# Side-chain changes at the interface between a nanobody and an LptE family protein

The target is an LptE family protein from Bacteroidota, and the sequence used may represent one domain of it.

Target sequence: MRCLIQQSLWVLLAACVAASWGCGVYTPYGAQTAGAKTFSVDYFTPIAPLAGPEVGQKFTEALKDLIQRQSTLRWVTEGGDIQYSGRIVGYEVSTSAVSGGQEVASQNRLTMQVQVQYGHMMEPDLAFERTFSRFADFPATSDLFDVEQELVDEINEQLTQEVFNASLGNW

Starting nanobody (VHH) sequence: EVQLVESGGGQVETGGSLRLSCQASGSISSIKFMAWFRQRPGKEREFVATINIGNGRTTYGSSVKGRFTISRDNAKSTVYLQMNSLKPEDTAVYYCYAFLRLGRSWGQGTQVTVSS

The predicted pose of the binder on its target:
Amino acid sequence: MRCLIQQSLWVLLAACVAASWGCGVYTPYGAQTAGAKTFSVDYFTPIAPLAGPEVGQKFTEALKDLIQRQSTLRWVTEGGDIQYSGRIVGYEVSTSAVSGGQEVASQNRLTMQVQVQYGHMMEPDLAFERTFSRFADFPATSDLFDVEQELVDEINEQLTQEVFNASLGNW
Amino acid sequence: EVQLVESGGGQVETGGSLRLSCQASGSISSIKFMAWFRQRPGKEREFVATINIGNGRTTYGSSVKGRFTISRDNAKSTVYLQMNSLKPEDTAVYYCYAFLRLGRSWGQGTQVTVSS
Repeated sequence: MRCLIQQSLWVLLAACVAASWGCGVYTPYGAQTAGAKTFSVDYFTPIAPLAGPEVGQKFTEALKDLIQRQSTLRWVTEGGDIQYSGRIVGYEVSTSAVSGGQEVASQNRLTMQVQVQYGHMMEPDLAFERTFSRFADFPATSDLFDVEQELVDEINEQLTQEVFNASLGNW
Repeated sequence: EVQLVESGGGQVETGGSLRLSCQASGSISSIKFMAWFRQRPGKEREFVATINIGNGRTTYGSSVKGRFTISRDNAKSTVYLQMNSLKPEDTAVYYCYAFLRLGRSWGQGTQVTVSS
């Protein structure tokens, strides 16, 4: 009696574990790969006068990381079935708010513009070249140098999501 | 910018072979991959074969797999399409395509005609 009950308990536990594994059909959110299995992201060269090499590197890494998290594509260093490349073409600070009617800035805005080249080795009609633009605001009392990395991270989250939606999103 | 010139097109009988060439010139170091596409009479342009310039990886359309081979000669900046066991349905204008770091380029096309 106890051996039969114990055997039944292990069978039930095994069935629950198997059912849990069978319930795990992982469908990536919104990714449309059109038969591609791999992707690569070239370094996005900063050509905007105020964008240093780190700005290009951070965007490049952010895009790679997003695609890895949000798709079934495997990253390769170069020569992916899907390929991203481009340039940082805008990197500007402007006044986004003023106070007191004396034109004293109370908010500044960092705007980043990225020209993206997207290609698919087997689907040339999916390819595009498009410029994406996003921004983050910061207090005018803050020096850009002190907050720049946090702003770039915030902007990159927005930019990479737009690039993902344009290239791998469901249309 | 990159210029692409196809050659090697012509007329051949069913079961025959033909080799297309695509020579690239200009900013050829910017080329990421090269491909062949074709447009059959009354059809939209379709994928034939592609070769990744960086790692040499190739991929083929299902209708040509096993019959066509894409290859390259880096010294001549040339990509080839070897077409074997040709069928009348392979009759098309064949286009060379290059995907660049920035931009894309198409060749002018070369006619391949496979007679019955």

Numbering is sequential along each chain and follows no antibody scheme. The site spans target strands around Ser85 and Gln117, loops bearing the acidic Asp42 and Asp81, and a nonpolar patch formed by Met121, Met122 and Pro124. The nanobody meets it with its CDR loops and part of its framework.

All structures and outcomes here are computed predictions, not laboratory measurements. Each mutant carries changes to the binder and is compared with the reference, the best design at that point.

## 1. G54P

In the starting design, Gly54 of CDR2 only grazes target Glu78. The sequence containing G54P is predicted to bind more tightly and becomes the reference. Pro54 rests against Glu78, and binder Gly103 gains a backbone hydrogen bond to target Glu129. Proline may help by adding contact surface and stiffening the loop.

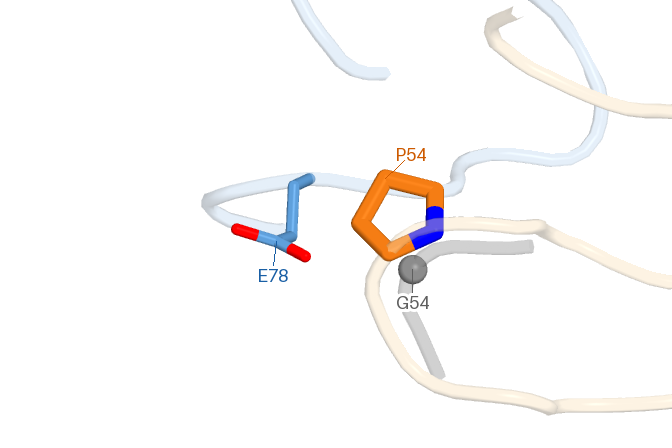
G54P beside target Glu78, with the old side chain in gray, the new one in orange and target residues in blue. Dashes in these pictures mark polar contacts in a single prediction; the description keeps to bonds found in a majority of the models.

## 2. R101P/R104L

In CDR3, the Arg101 backbone hydrogen-bonds to target Ser85, while Arg104 lies against target Ala127 and bonds to its backbone. This mutant is predicted to bind far more weakly than the reference and is discarded. Pro101 keeps the Ser85 bond, but Leu104 makes only marginal contact and binder Gly103 loses its bond to target Glu129. Either lost arginine, or strain from proline, could be responsible.

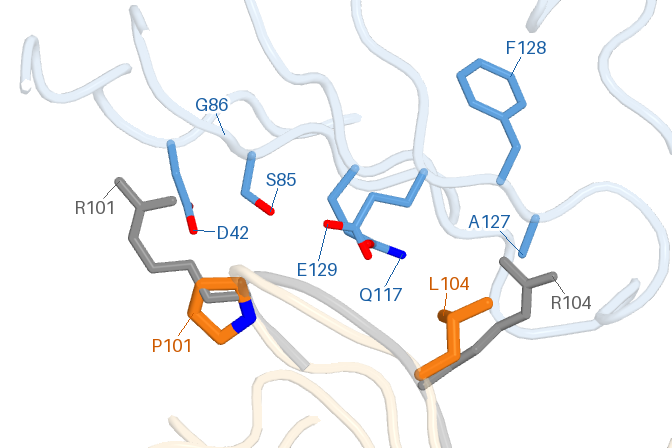
R101P/R104L with target Ser85, Gln117, Ala127 and Glu129.

## 3. N52A/R57L

Asn52 and Arg57 of CDR2 both hydrogen-bond to the backbone of target Gly79, and Arg57 forms a salt bridge with target Asp81. The modelled interface after N52A/R57L is plausibly less stable, so the reference stands. Ala52 just reaches target Met121, and Leu57 has no lasting contact. This target loop appears to prefer polar partners.

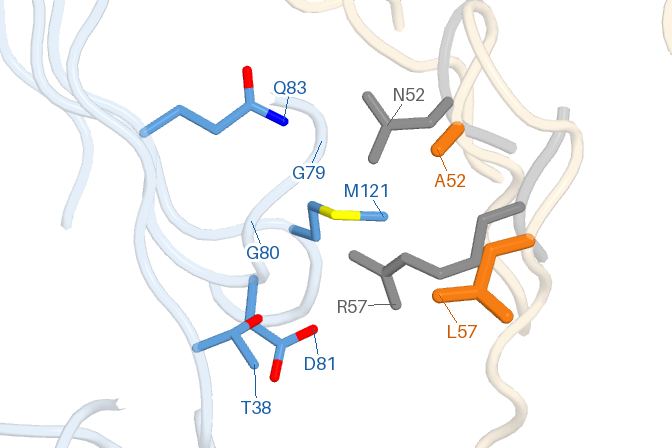
N52A/R57L with target Gly79, Asp81 and Met121.

## 4. K32I/R57S

Lys32 of CDR1 pairs with target Asp42, and binder Arg57 with target Asp81. Computed binding of the K32I/R57S mutant is weaker than that of the reference, and neither change is kept. Ile32 leans on target Gln83, while Ser57 finds no steady partner. The new packing probably cannot repay the lost salt bridges.

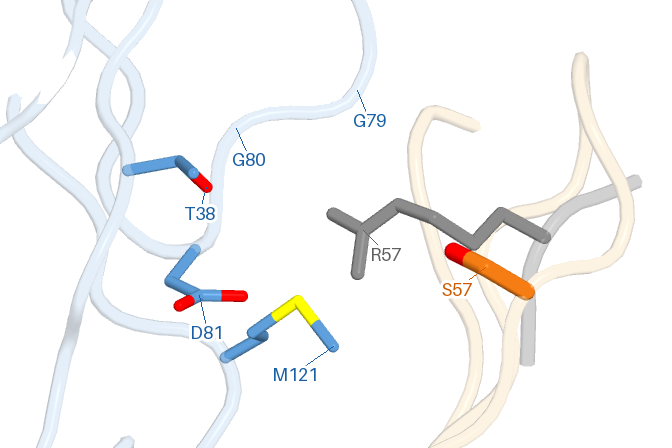
R57S with target Gly79, Asp81 and Met121.

## 5. F33L/P54K

Phe33 of CDR1 sits against target Gln83 and Met121, and binder Pro54 against target Glu78. The sequence containing F33L/P54K is predicted to bind much more loosely and is set aside. The binder cannot be placed reliably, so no contacts explain the result. Removing the favorable proline may contribute.

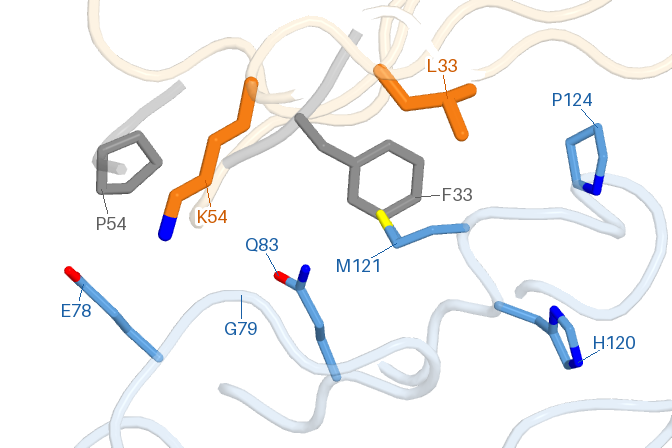
F33L/P54K with target Glu78, Gln83 and Met121.

## 6. F33M/R104L

Binder Phe33 contacts target Gln83 and Met121, and binder Arg104 engages target Ala127. This mutant is predicted to bind more strongly than the reference, and both changes are carried forward.

Met33 keeps the same partners, whereas Leu104 only brushes the target. Binder Thr50 gains a hydrogen bond to the target Met121 backbone, and framework Phe37 and Phe47 gain packing with target Asp125 and Pro124, respectively, although some other contacts lapse. Flexible methionine may let this face settle differently, but neither change is isolated. The presence of Leu104 here suggests that R101P is the main liability in mutant 2.

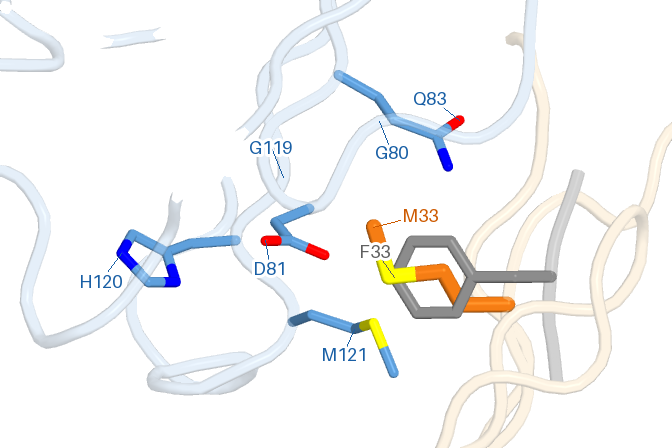
F33M with target Gln83, His120 and Met121.

## 7. R101Y/L102T

Binder Arg101 now hydrogen-bonds to the backbone of target Tyr43 and Gly86, and its neighbor Leu102 covers target Gly86 and Arg87. The interface after R101Y/L102T is predicted to be far less stable, and the reference is retained. Both new residues make only glancing contact, and binder Leu100 loses its backbone bond to target Gln117. CDR3 seems to loosen from the target strands.

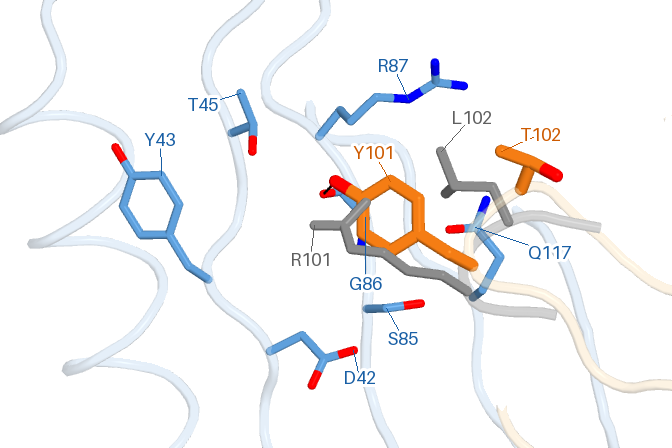
R101Y/L102T with target Tyr43, Ser85, Gly86 and Arg87.

## 8. R57K/T59W

In CDR2, Arg57 pairs with target Asp81 and touches Met121, while Thr59 contacts target Met121 and Met122 and bonds to the Met121 backbone. Predicted binding of the R57K/T59W mutant is stronger, making it the new reference. Lys57 preserves the salt bridge and packing. Trp59 gives up the hydrogen bond and lies against Met122. A broad aromatic ring suits methionine, which may explain the gain, although lysine could also contribute.

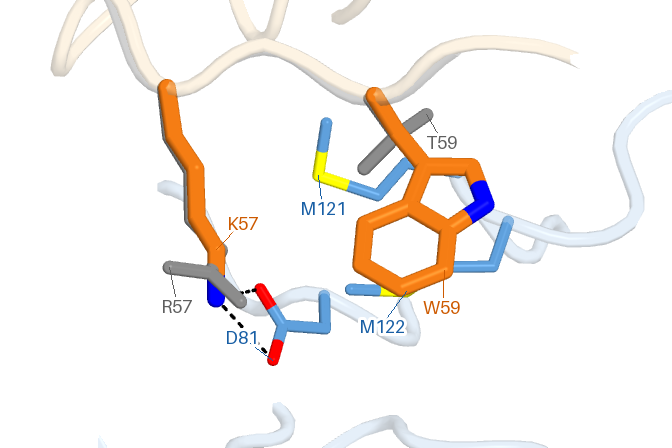
R57K/T59W with target Asp81, Met121 and Met122.

## 9. G103Y

Gly103 of CDR3 bonds through its backbone to target Gln117. The sequence containing G103Y is expected to bind more loosely, so glycine stays. Tyr103 retains the bond, and the small shifts elsewhere offer no clear explanation. The loop may favor a backbone shape that glycine adopts more easily.

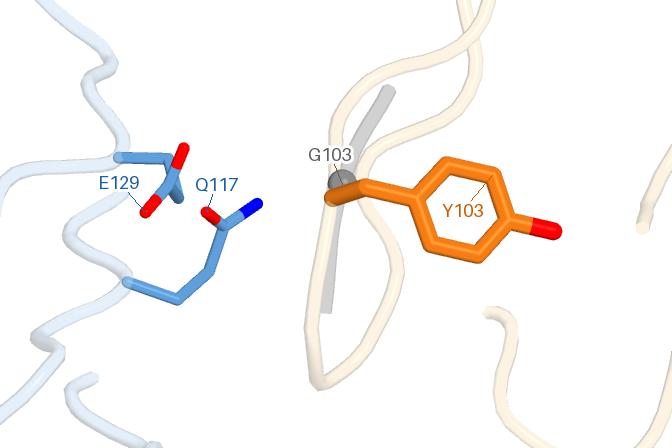
G103Y with target Gln117 and Glu129.

## 10. N52K/L102Q

Binder Asn52 hydrogen-bonds to the backbone of target Gly79 and Gly80, and binder Leu102 rests on target Gly86 and Arg87. This mutant is predicted to bind far more weakly than the reference and is dropped. No dependable bound arrangement emerges. Lysine may be too long for the asparagine's place, or glutamine too polar for the leucine's.

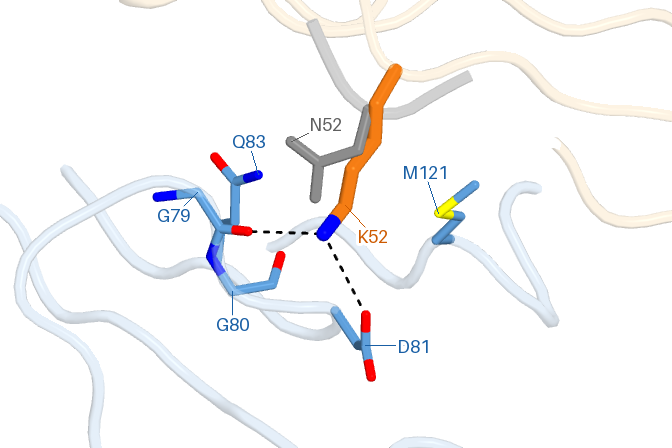
N52K with target Gly79, Gly80 and Met121.

## 11. T50S/F99H

Thr50 of CDR2 touches target Met121 and bonds to its backbone, while Phe99 of CDR3 spans target Gln117, Tyr118, Gly119 and Ala127. The modelled interface after T50S/F99H is much less stable, and neither change is kept. Ser50 holds the bond but loses the packing, and His99 reaches only Gln117 and Gly119. Reduced nonpolar coverage at either position is a likely cause.

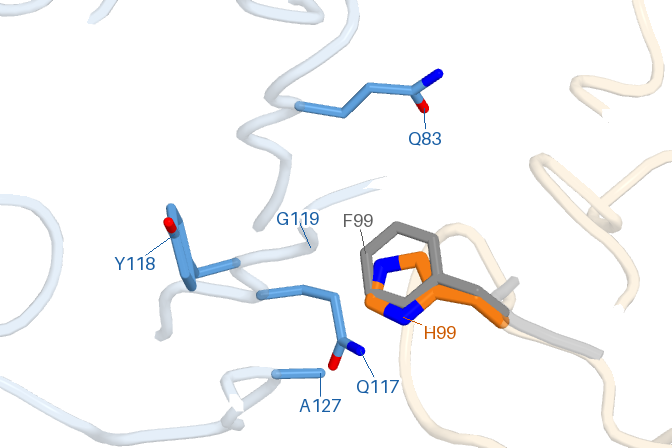
F99H with target Gln117, Tyr118, Gly119 and Ala127.

## 12. K32Y

Binder Lys32 forms a salt bridge with target Asp42. Computed binding of the K32Y mutant is weaker than that of the reference, so lysine remains. Tyr32 hydrogen-bonds to target Ser40 and the Gly80 backbone and lies against Gly79 and Gln83. Binder Arg101 takes up Asp42 but releases target Tyr43, and binder Leu100 loses its bond to target Gln117. The added contacts apparently do not offset the missing charge and the disturbance to CDR3.

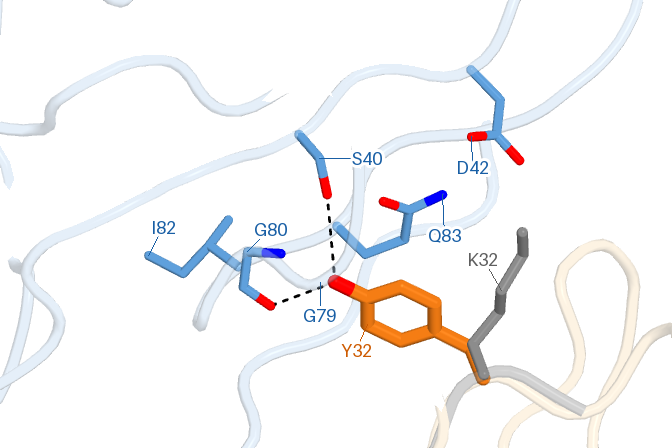
K32Y with target Ser40, Asp42, Gly80 and Gln83.

## 13. N55R/R101Y

Asn55 of CDR2 bonds to the target backbone at Gly79, as binder Arg101 does at Tyr43 and Gly86. The sequence containing N55R/R101Y is predicted to bind more loosely and is not retained. Arg55 keeps the Gly79 bond and adds contacts with target Val76 and Glu78. Tyr101 settles against target Asp42 and Ser85 without the Tyr43 and Gly86 bonds. That loss, shared with mutant 7, may outweigh any gain in CDR2.

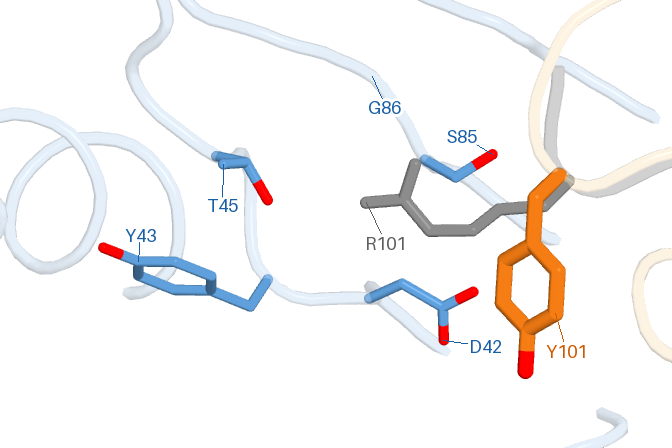
R101Y with target Asp42, Tyr43, Ser85 and Gly86.

## 14. L100V

Leu100 of CDR3 makes a backbone hydrogen bond to target Gln117. This mutant is predicted to bind more weakly than the reference, which keeps leucine. Val100 scarcely meets Gln117, and the bond disappears. Because valine branches close to the main chain, it may shift the loop out of bonding position.

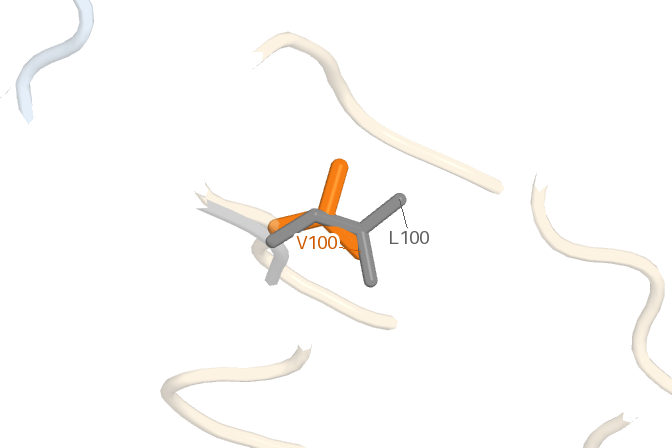
L100V, with no target residue near enough to be drawn.

## 15. M33V/R101S

Binder Met33 nestles against target Gln83, His120 and Met121, and binder Arg101 bonds to target Tyr43, Ser85 and Gly86. The interface after M33V/R101S is computed to be far less stable, and the mutant is discarded. Val33 only skims Gln83, while Ser101 keeps just the backbone bond to Ser85. Both side chains are probably too short to reach the former partners.

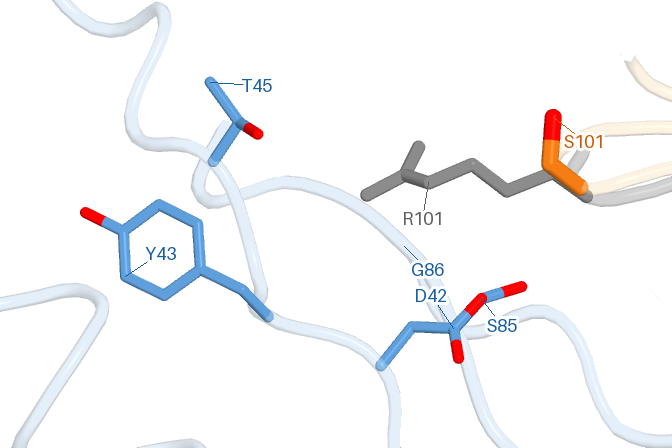
R101S with target Tyr43, Ser85 and Gly86.

## 16. K32E/F99I

Binder Lys32 pairs with target Asp42, and binder Phe99 covers target Gln117 to Gly119 and Ala127. Predicted binding of the K32E/F99I mutant is far weaker, leaving the reference unchanged. The complex is too uncertain for contacts to be assigned. Repulsion between Glu32 and target Asp42 is plausible, perhaps compounded by loss of the aromatic ring.

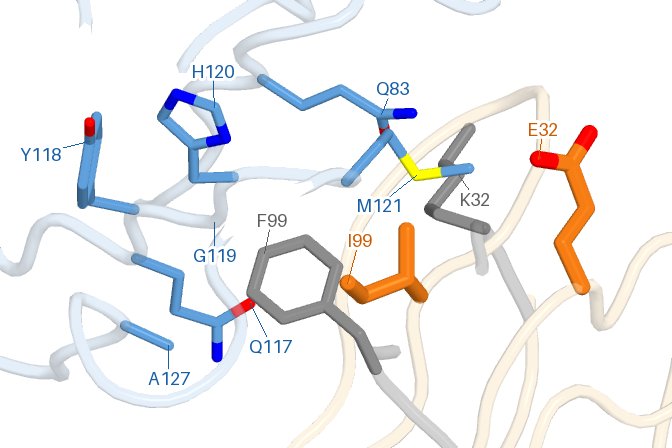
K32E/F99I with target Gln83, Gln117, Tyr118 and Gly119.

## 17. F99I/G103P

Binder Phe99 lies along the target strand at Gln117, the residue to which the binder Gly103 backbone bonds. The sequence containing F99I/G103P is predicted to bind more loosely and is not carried forward. Ile99 contacts target Pro124 and Ala127 but leaves the strand. Pro103, which lacks an amide hydrogen, makes no bond to Gln117, and binder Leu100 and Arg101 also lose hydrogen bonds. Either change could unseat CDR3. The milder decline than in mutant 16, which shares F99I, suggests that K32E adds to the damage there.

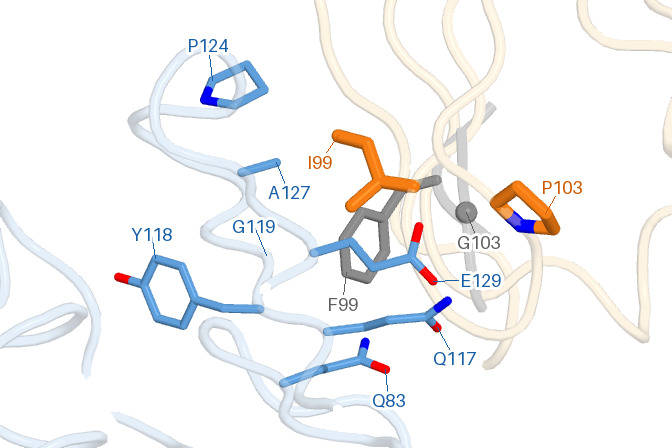
F99I/G103P with target Gln117, Pro124, Ala127 and Glu129.

## The final design and what the target favors

The best design is mutant 8, which carries F33M/G54P/R57K/T59W/R104L. It is predicted to bind far better than the starting nanobody, and its interface is modelled with confidence. Of these changes, only G54P is assessed alone.

Final sequence: EVQLVESGGGQVETGGSLRLSCQASGSISSIKMMAWFRQRPGKEREFVATINIPNGKTWYGSSVKGRFTISRDNAKSTVYLQMNSLKPEDTAVYYCYAFLRLGLSWGQGTQVTVSS

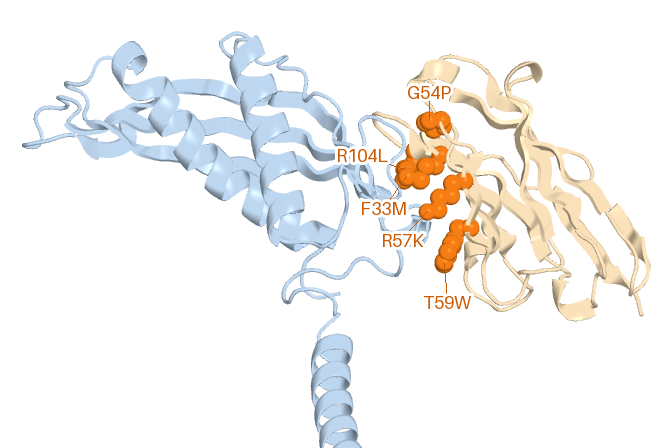
The whole final complex, with the target in pale blue, the binder in pale orange and side chains that differ from the start as orange spheres.

At the target's acidic loops, the predictions favor positive charge, with binder Lys32 facing Asp42 and lysine or arginine at position 57 facing Asp81. Along target Glu78 to Gly80, they favor a compact hydrogen-bonding residue, Asn52, together with Pro54. The target patch of Met121, Met122 and Pro124 suits nonpolar packing from binder Met33, Trp59, Phe37 and Phe47, with Thr50 supplying both packing and a hydrogen bond.

Against the target strands, the predictions favor an intact CDR3 core: aromatic Phe99 and aliphatic Leu102 for packing, Leu100 and Gly103 for backbone bonds to target Gln117, and the long donor Arg101 for the target backbone at Tyr43 and Gly86. The evidence for positions 99, 101 and 102 comes from paired changes and is therefore less direct.

The predictions disfavor removing or reversing the binder's charges at 32 and 57, shortening the side chains at 99 and 101, and placing valine at 100 or bulky or rigid residues at 103. Extra contacts appear to be a poor trade when they cost CDR3 its hydrogen bonds to the target.